Target, an XRE-family helix-turn-helix DNA-binding transcriptional regulator from Bacillota (possibly one domain of it): MAVRNRLKELRHDNRMNQTEFAELLGVNRQLYNRWERQVAQPSVEWVLRISAKLGVPMEQIVYLDDSEPN

Starting design, an 82-residue minibinder: SNDEMALILLLRLLKLLRSPKTPTGRKYYREVVAAGADPEKGAKILERAAKDGELPADVREKLREIAREYRELIAKEEAAAQ

In silico complex, binder last:
């Protein structure tokens, strides 16, 4: 069971490049790139900030990727 | 990491609270979201929900399990801060 994120999809929905989207979210570009590549995930605090900024539930930003309920 | 574990626990919790599709489950869901990143508040909500007879018994048992994991994470964070 692992956390994954939908940040690339959200960025494309907003028609932004990585620099623009990182600036919108208030995160440095290097960290944002790591999130988008799934080599790091945003903390709970970051997910809640992103949720408030984009107006989407946190479950649309991050999810559990193992296809099976726990 | 502790940050990733916290996110895993939160996502499991939110999914579990939505599973019965009842007003009581939705109430606790909203409380957990409102508690934000505060693990102590999250743990207290879980422990209260685990005693709420309006939730199914299987859901309550799983809530107790997640609450124990929240308390373990809190304890690890406190130890790391020493």
């Amino acid at each position: 069971m692992a956390v994954r994120n939908r940040l690339k999809e959200l960025r494309h929905d907003n028609r932004m490049n990585q620099t623009e989207f990182a600036e919108l979210l208030g995160v440095n570009r290097q960290l944002y790139n790591r999130w988008e590549r799934q080599v790091a995930q945003p903390s709970v605090e970051w997910v809640l900030r992103i949720s408030a900024k984009l107006g989407v539930p946190m479950e649309q930003i991050v999810y559990l990727d193992d296809s099976e309920p726990n | 990491s502790n940050d990733e574990m916290a996110l895993i626990l939160l996502l499991r919790l939110l999914k579990l609270l939505r599973s019965p599709k009842t007003p009581t489950g939705r109430k606790y869901y909203r409380e957990v979201v409102a508690a934000g990143a505060d693990p102590e508040k999250g743990a207290k909500i879980l422990e209260r929900a685990a005693k709420d007879g309006e939730l199914p018994a299987d859901v309550r048992e799983k809530l107790r399990e997640i609450a124990r994991e929240y308390r373990e994470l809190i304890a690890k964070e406190e130890a790391a801060a020493q």

The site was a largely hydrophobic patch formed by the target's helix residues Val44, Val47 and Met58 and its strand residues Val3, Val62, Tyr63 and Leu64. The binder covered it with Leu7, Ile8, Leu10 and Leu11 and Leu14 of helix 1. Around this core, binder Arg12 rested against target Met1, binder Tyr29 in helix 2 hydrogen-bonded to target Glu59, and binder Ala37 in a loop met target Val44. Every structure and binding outcome here came from prediction, not measurement.

Trial 1 made Leu14→Gln in helix 1 of the binder, where the leucine lay against target Met58. The modelled interaction got weaker, and the starting design remained the parent sequence, the running best on which each trial was built. Gln14 lay against target Glu59 instead. Binder Leu11 picked up target Met58, but Leu7 lost target Val62, Ala37 lost target Val44, and Tyr29 lost its hydrogen bond. A polar amide probably made a poor partner for methionine and disturbed the fit well beyond its own position.

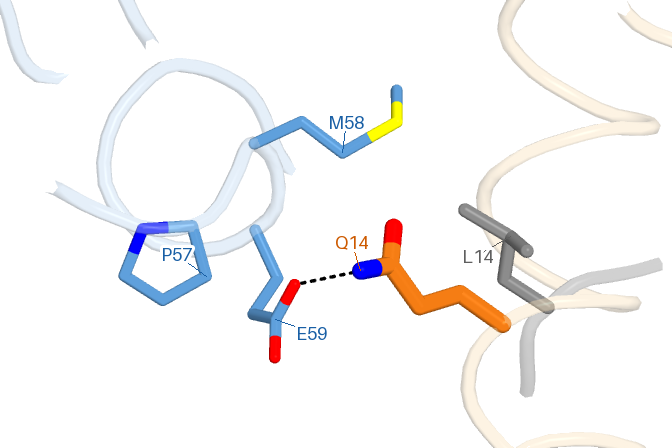
Leu14→Gln beside target Pro57, Met58 and Glu59, with the old side chain gray, the new one orange and the target's residues blue. Dashes in these pictures mark polar contacts in a single prediction; the discussion ignores those that don't recur across predictions.

Trial 2 replaced the same partner of target Met58 through Leu14→Phe. This mutation was expected to hurt greatly, and the binder could no longer be placed with confidence. Hydrophobicity alone was apparently not enough: a rigid aromatic ring may not fit where leucine did.

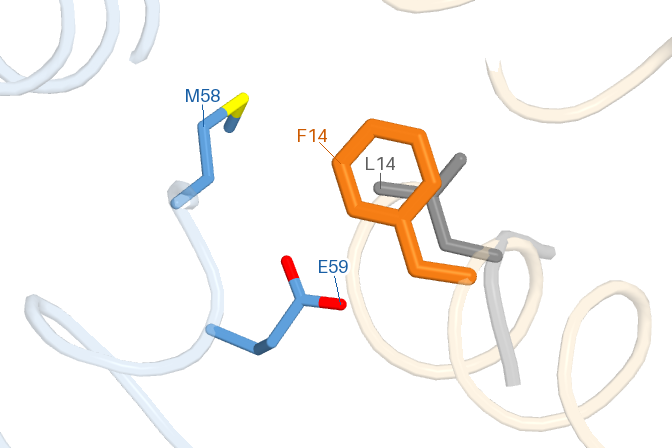
Leu14→Phe with target Met58 and Glu59.

Trial 3 combined Glu4→Gln + Lys15→Arg + Leu16→Val + Ala57→Pro. Glu4 grazed target Val3, while Lys15 and Leu16, also in helix 1, and Ala57 in helix 4 had no lasting contact with the target. The modelled interaction grew stronger, and this became the parent sequence. Arg15 lay against target Leu64 and formed a salt bridge with target Asp66. Gln4 brushed target Val3 and Gln41, and Val16 and Pro57 stayed out of the interface. Arginine's long side chain and broad charged tip can serve a hydrophobic and an acidic neighbour at once. That offered a plausible explanation, although the trial did not separate the four mutations.

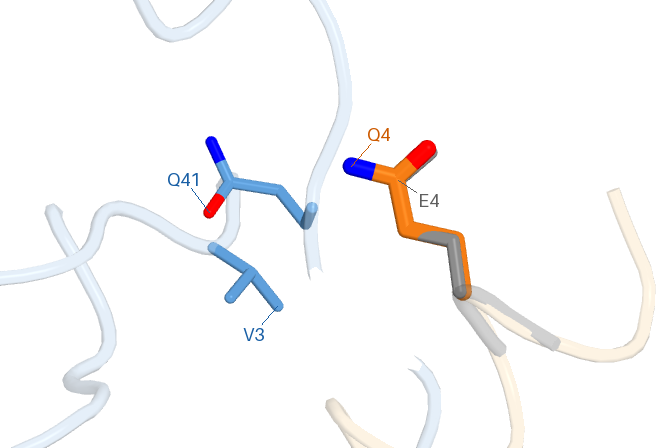
Glu4→Gln near target Val3 and Gln41.

In trial 4, Gly42→Ile changed a helix 3 position that did not engage the target. It was expected to help and was carried forward. Ile42 did not engage the target either, so direct contacts did not explain the gain. Replacing a flexible glycine may have steadied the helix or improved packing within the binder.

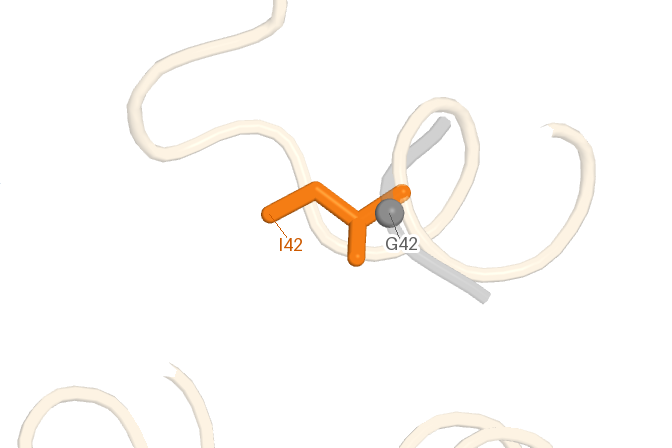
Gly42→Ile, with no target residue close enough to draw.

Trial 5 returned to Leu14→Gln, now in a parent sequence whose leucine touched both Met58 and Glu59 of the target. Predicted binding fell sharply, and no reliable bound arrangement emerged. Glutamine had now hurt in two backgrounds, which strengthened the case for a nonpolar side chain here.

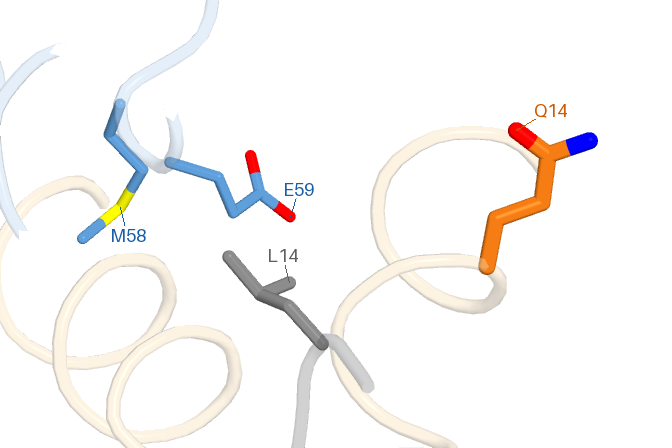
Leu14→Gln laid onto the parent's pose, beside target Met58 and Glu59.

Trial 6 introduced Gln4→Trp + Tyr29→Lys + Gly36→Ile. Gln4 had skimmed target Ala2 and Val3, Tyr29 had leaned on target Glu59 and hydrogen-bonded to it, and the loop residue Gly36 had grazed target Val44 and Leu48. The modelled interaction became far weaker, leaving the binder's position uncertain. Lysine might seem a natural partner for glutamate, but it lacks the packing surface of a tyrosine ring. Added bulk at position 4 or lost flexibility in the loop could equally have been responsible.

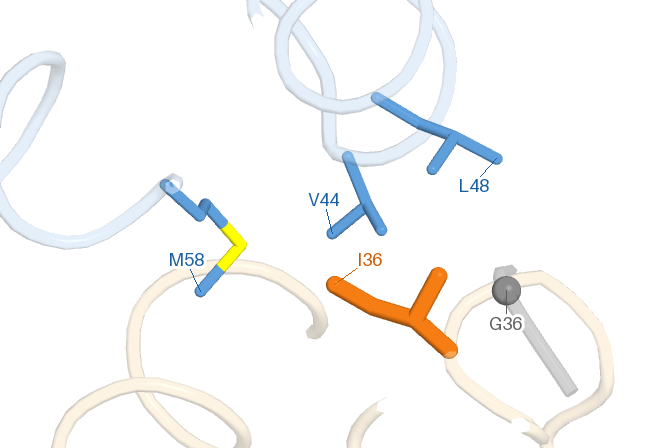
Gly36→Ile with target Val44, Leu48 and Met58.

Trial 7 made Gln4→Asn + Leu13→Ala + Thr22→Ser + Ala37→Ser. Gln4 lightly touched target Ala2 and Val3, and Ala37 sat against target Val44 and Glu45. Leu13 in helix 1 and Thr22 in a loop had no regular target partner. Predicted binding was about the same, so the parent sequence stood. Asn4 brushed target Val3 and Gln41, and Ser37 kept only target Val44. Binder Arg12 and Arg15 settled against target Leu64, while binder Leu14 lost target Glu59. These shifts may have offset one another.

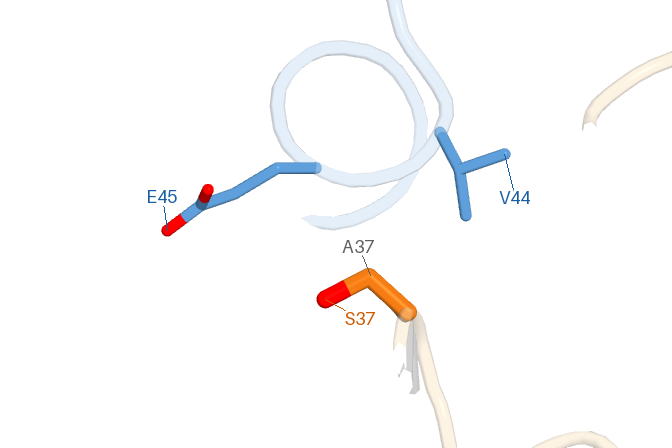
Ala37→Ser beside target Val44 and Glu45.

Trial 8 tested Ala37→Ser alone, at the loop's contact with target Val44 and Glu45. The modelled interaction was essentially unchanged, and the mutation was not kept. Serine again held target Val44 without Glu45, suggesting that either small side chain would serve and that the Glu45 contact mattered little.

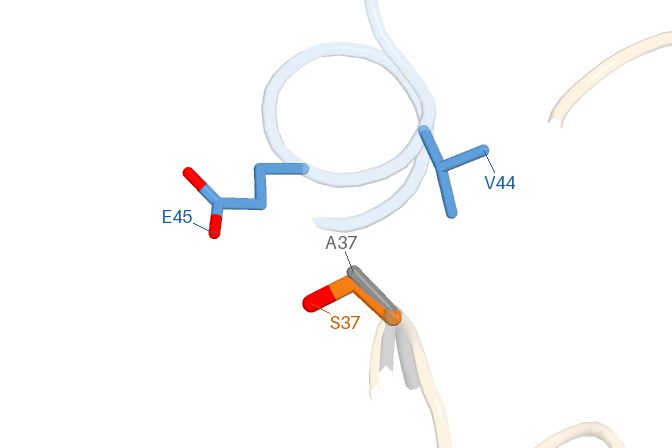
Target Val44 and Glu45 around the Ala37→Ser mutation.

In trial 9, Ile45→Val shortened a helix 3 residue with no persistent target contact. This was expected to hurt badly, and the prediction gave no dependable placement for the binder. Interface contacts could not account for so large an effect from removing one carbon. Ile45 may have supported the binder's own fold.

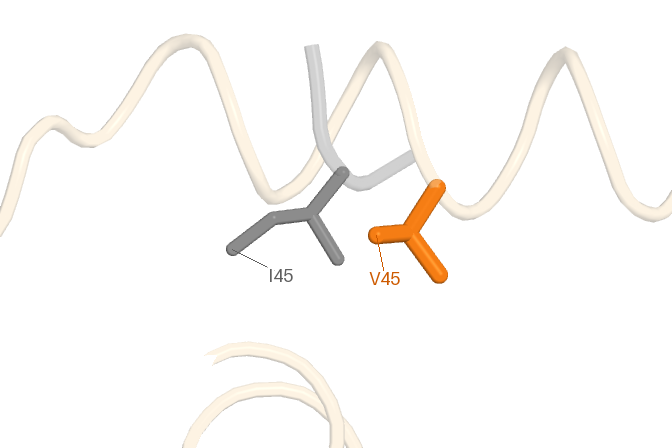
Ile45→Val laid onto the parent's pose, with no target residue near enough to show.

Trial 10 made Leu7→Phe in helix 1, where the leucine nestled among target Val3, Val44, Val47 and Val62. The modelled interaction weakened drastically, with no trustworthy structure of the complex. These valines probably outlined a space that suited leucine but could not take a broad, flat ring.

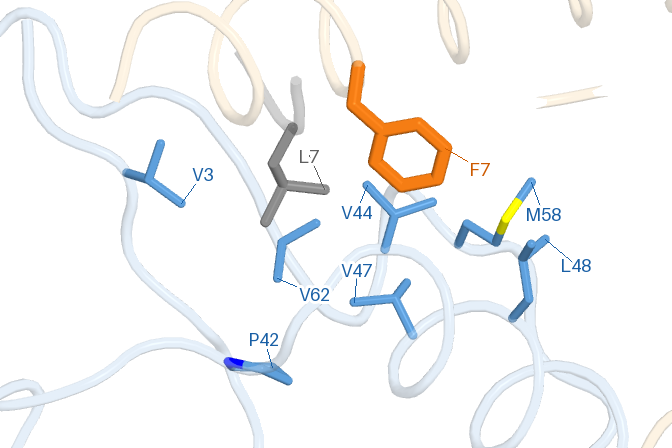
Leu7→Phe among target Val3, Val44, Val47, Val62 and their neighbours.

Trial 11 changed helix 1 through Leu10→Trp + Leu11→Trp + Arg15→Phe + Arg18→Trp. Leu10 had rested on target Met58, and Leu11 on target Val3, Val62, Tyr63 and Leu64. In this parent sequence Arg15 only grazed target Leu64, while Arg18 formed a salt bridge with target Glu59. The set was expected to hurt severely, and no clear binding mode remained. The aromatic rings probably crowded the binding face, and tryptophan could not replace the salt bridge, but no single mutation could be blamed.

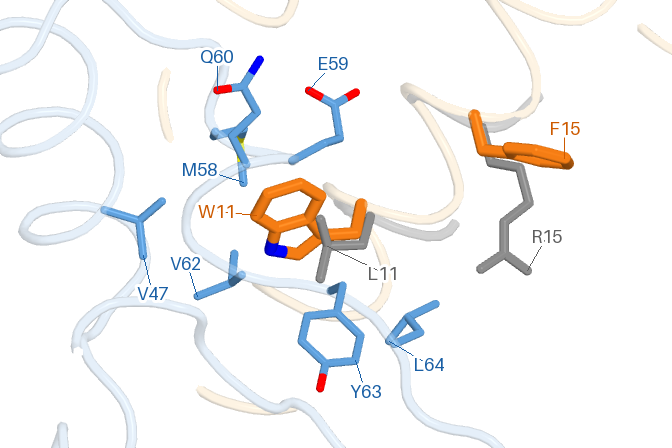
Leu11→Trp + Arg15→Phe laid onto the parent's pose, with target residues including Met58, Glu59, Val62, Tyr63 and Leu64.

Trial 12 combined Gln4→Ile + Val16→Leu + Ala37→Lys + Ile45→Val. Gln4 had brushed target Ala2 and Val3, Ala37 had met target Val44 and Glu45, and the other two lay outside the interface. Predicted binding was much weaker, and the binder's placement was unresolved. Ile45→Val had already hurt on its own in this parent sequence and may have been sufficient, so little could be learned about placing lysine near target Glu45.

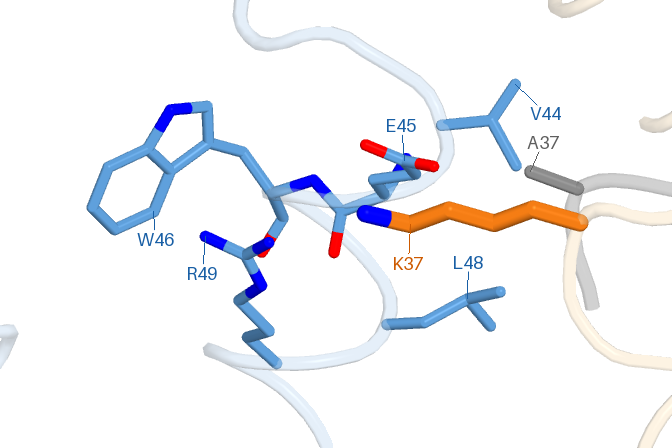
Ala37→Lys laid onto the parent's pose, near target Val44, Glu45, Trp46, Leu48 and Arg49.

Trial 13 made Arg26→Glu + Pro39→Lys + Ala80→Glu, in helices 2, 3 and 4 respectively, at positions without steady target partners. The modelled interaction strengthened, and all three mutations entered the parent sequence. The new residues also stayed off the target. Elsewhere, binder Arg15 settled onto target Leu64, while Leu14 lost target Met58 and Ala37 eased away from target Val44. These contacts did not clearly explain the gain. Altered surface charge or removal of a proline from helix 3 may have acted through the binder's fold.

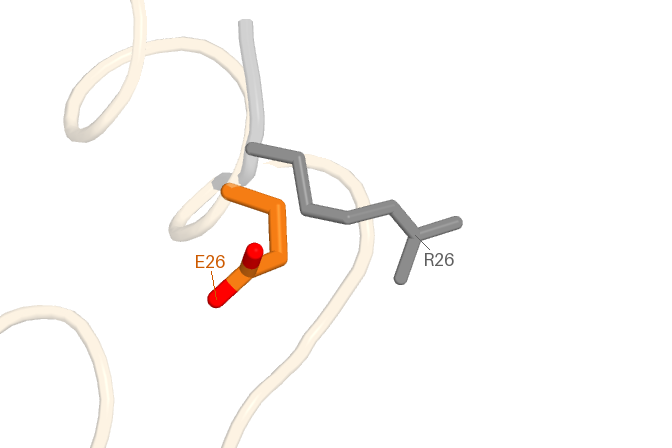
Arg26→Glu, with no target residue within drawing distance.

Trial 14 introduced Asp3→Ser + Leu14→Glu + Arg15→Gln + Arg18→Lys along helix 1. Asp3 had skimmed target Ser43, and Leu14 had lain against target Glu59. Arg15 had touched target Leu64 and paired with target Asp66, as Arg18 had with target Glu59. Together the mutations were expected to hurt greatly, and they yielded no convincing complex. Charge was a likely contributor, since Glu14 would put an acid beside target Glu59 and neutral Gln15 could not form a salt bridge.

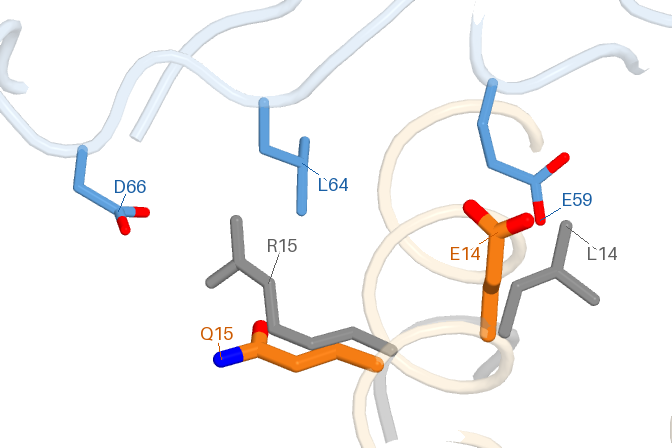
Leu14→Glu + Arg15→Gln laid onto the parent's pose, with target Glu59, Leu64 and Asp66.

Trial 15 made Ile8→Phe + Leu11→Gln + Arg15→Phe. All three old residues touched target Leu64. Ile8 also met target Val3, Leu11 reached target Val3, Val62 and Tyr63, and Arg15 paired with target Asp66. The modelled interaction got far weaker, and where the binder would sit was unclear. Placing a polar amide at the centre of the hydrophobic patch was probably costly, although the added rings and the missing salt bridge may have shared the blame.

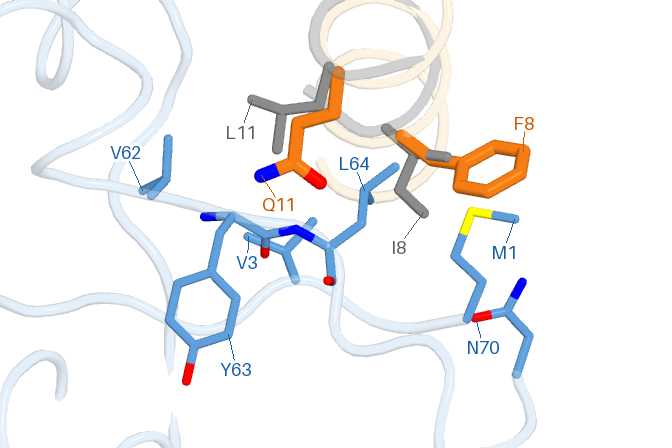
Ile8→Phe + Leu11→Gln laid onto the parent's pose, with target residues including Val3, Val62, Tyr63 and Leu64.

Trial 16 combined Asp3→Leu + Ala6→Gly + Leu7→Phe + Ala37→Met. Leu7 was seated against target Val3, Val44 and Val62. The rest made only glancing contacts: Asp3 with target Ser43, Ala6 with target Val44, and Ala37 with target Val44, Glu45 and Leu48. Predicted binding dropped steeply, with no reliable arrangement to inspect. Leu7→Phe was the leading suspect, having hurt alone earlier, and glycine may also have loosened helix 1.

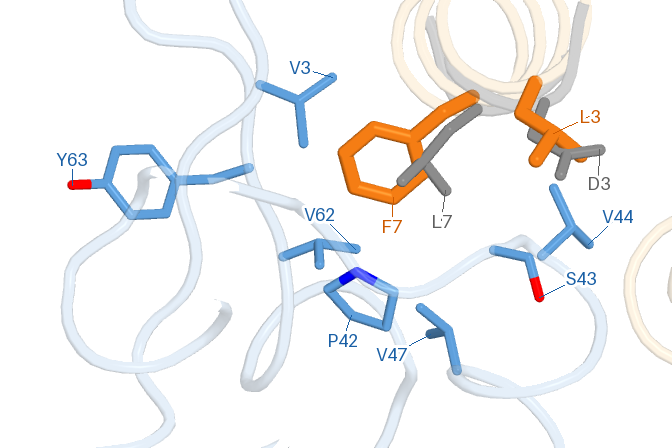
Asp3→Leu + Leu7→Phe laid onto the parent's pose, with target residues including Val3, Ser43, Val44, Val47 and Val62.

Trial 17 made Asp3→Glu + Arg15→Lys + Arg30→Glu + Ile45→Val. Asp3 had grazed target Ser43, and Arg15 had engaged target Leu64 and Asp66. Arg30 in helix 2 and Ile45 in helix 3 had no lasting target contacts. The modelled interaction got weaker, and the parent sequence was retained. Glu3 brushed target Ser43 and Val44, while Glu30 and Val45 stayed clear. Lys15 only just reached target Asp66, without the salt bridge or the packing on target Leu64. This fitted a preference for arginine, though Ile45→Val could also have contributed. The binder could still be placed despite carrying Val45, so that mutation's effect seemed to depend on the surrounding sequence.

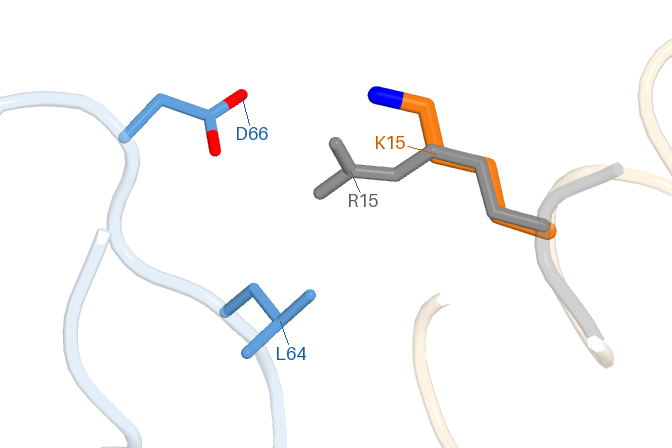
Arg15→Lys beside target Leu64 and Asp66.

The best design overall came from trial 13 and was predicted to bind far better than the start. It carried Glu4→Gln + Lys15→Arg + Leu16→Val + Arg26→Glu + Pro39→Lys + Gly42→Ile + Ala57→Pro + Ala80→Glu, and its interface was modelled with confidence.

Final sequence: SNDQMALILLLRLLRVLRSPKTPTGEKYYREVVAAGADKEKIAKILERAAKDGELPPDVREKLREIAREYRELIAKEEAEAQ

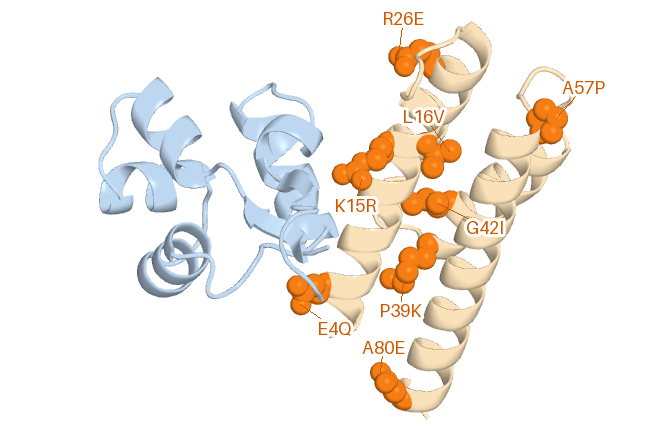
The whole final complex, with the target pale blue, the binder pale orange and the side chains that differ from the start as orange spheres.

Against this target, the predictions favored a helix with an aliphatic face. Binder Leu7, Ile8, Leu10 and Leu11 carried the core, covering target Val3, Val44, Met58, Val62, Tyr63 and Leu64. Leucine was also preferred at binder position 14, which ended beside target Glu59. The acidic rim was met by positive charges and a hydrogen-bond donor, with binder Arg15 at target Asp66 and binder Arg18 and Tyr29 at target Glu59, though none of these three was mutated alone. A small residue, alanine or serine, served at binder position 37. Away from the interface, isoleucine was favored at binder positions 42 and 45, perhaps to support the fold.

The predictions argued most directly against phenylalanine at binder position 7 or 14, glutamine at 14 and valine at 45. Less directly, the combined mutations warned against crowding helix 1 with aromatic rings, making its hydrophobic centre polar, or facing the target's acidic rim with another acid.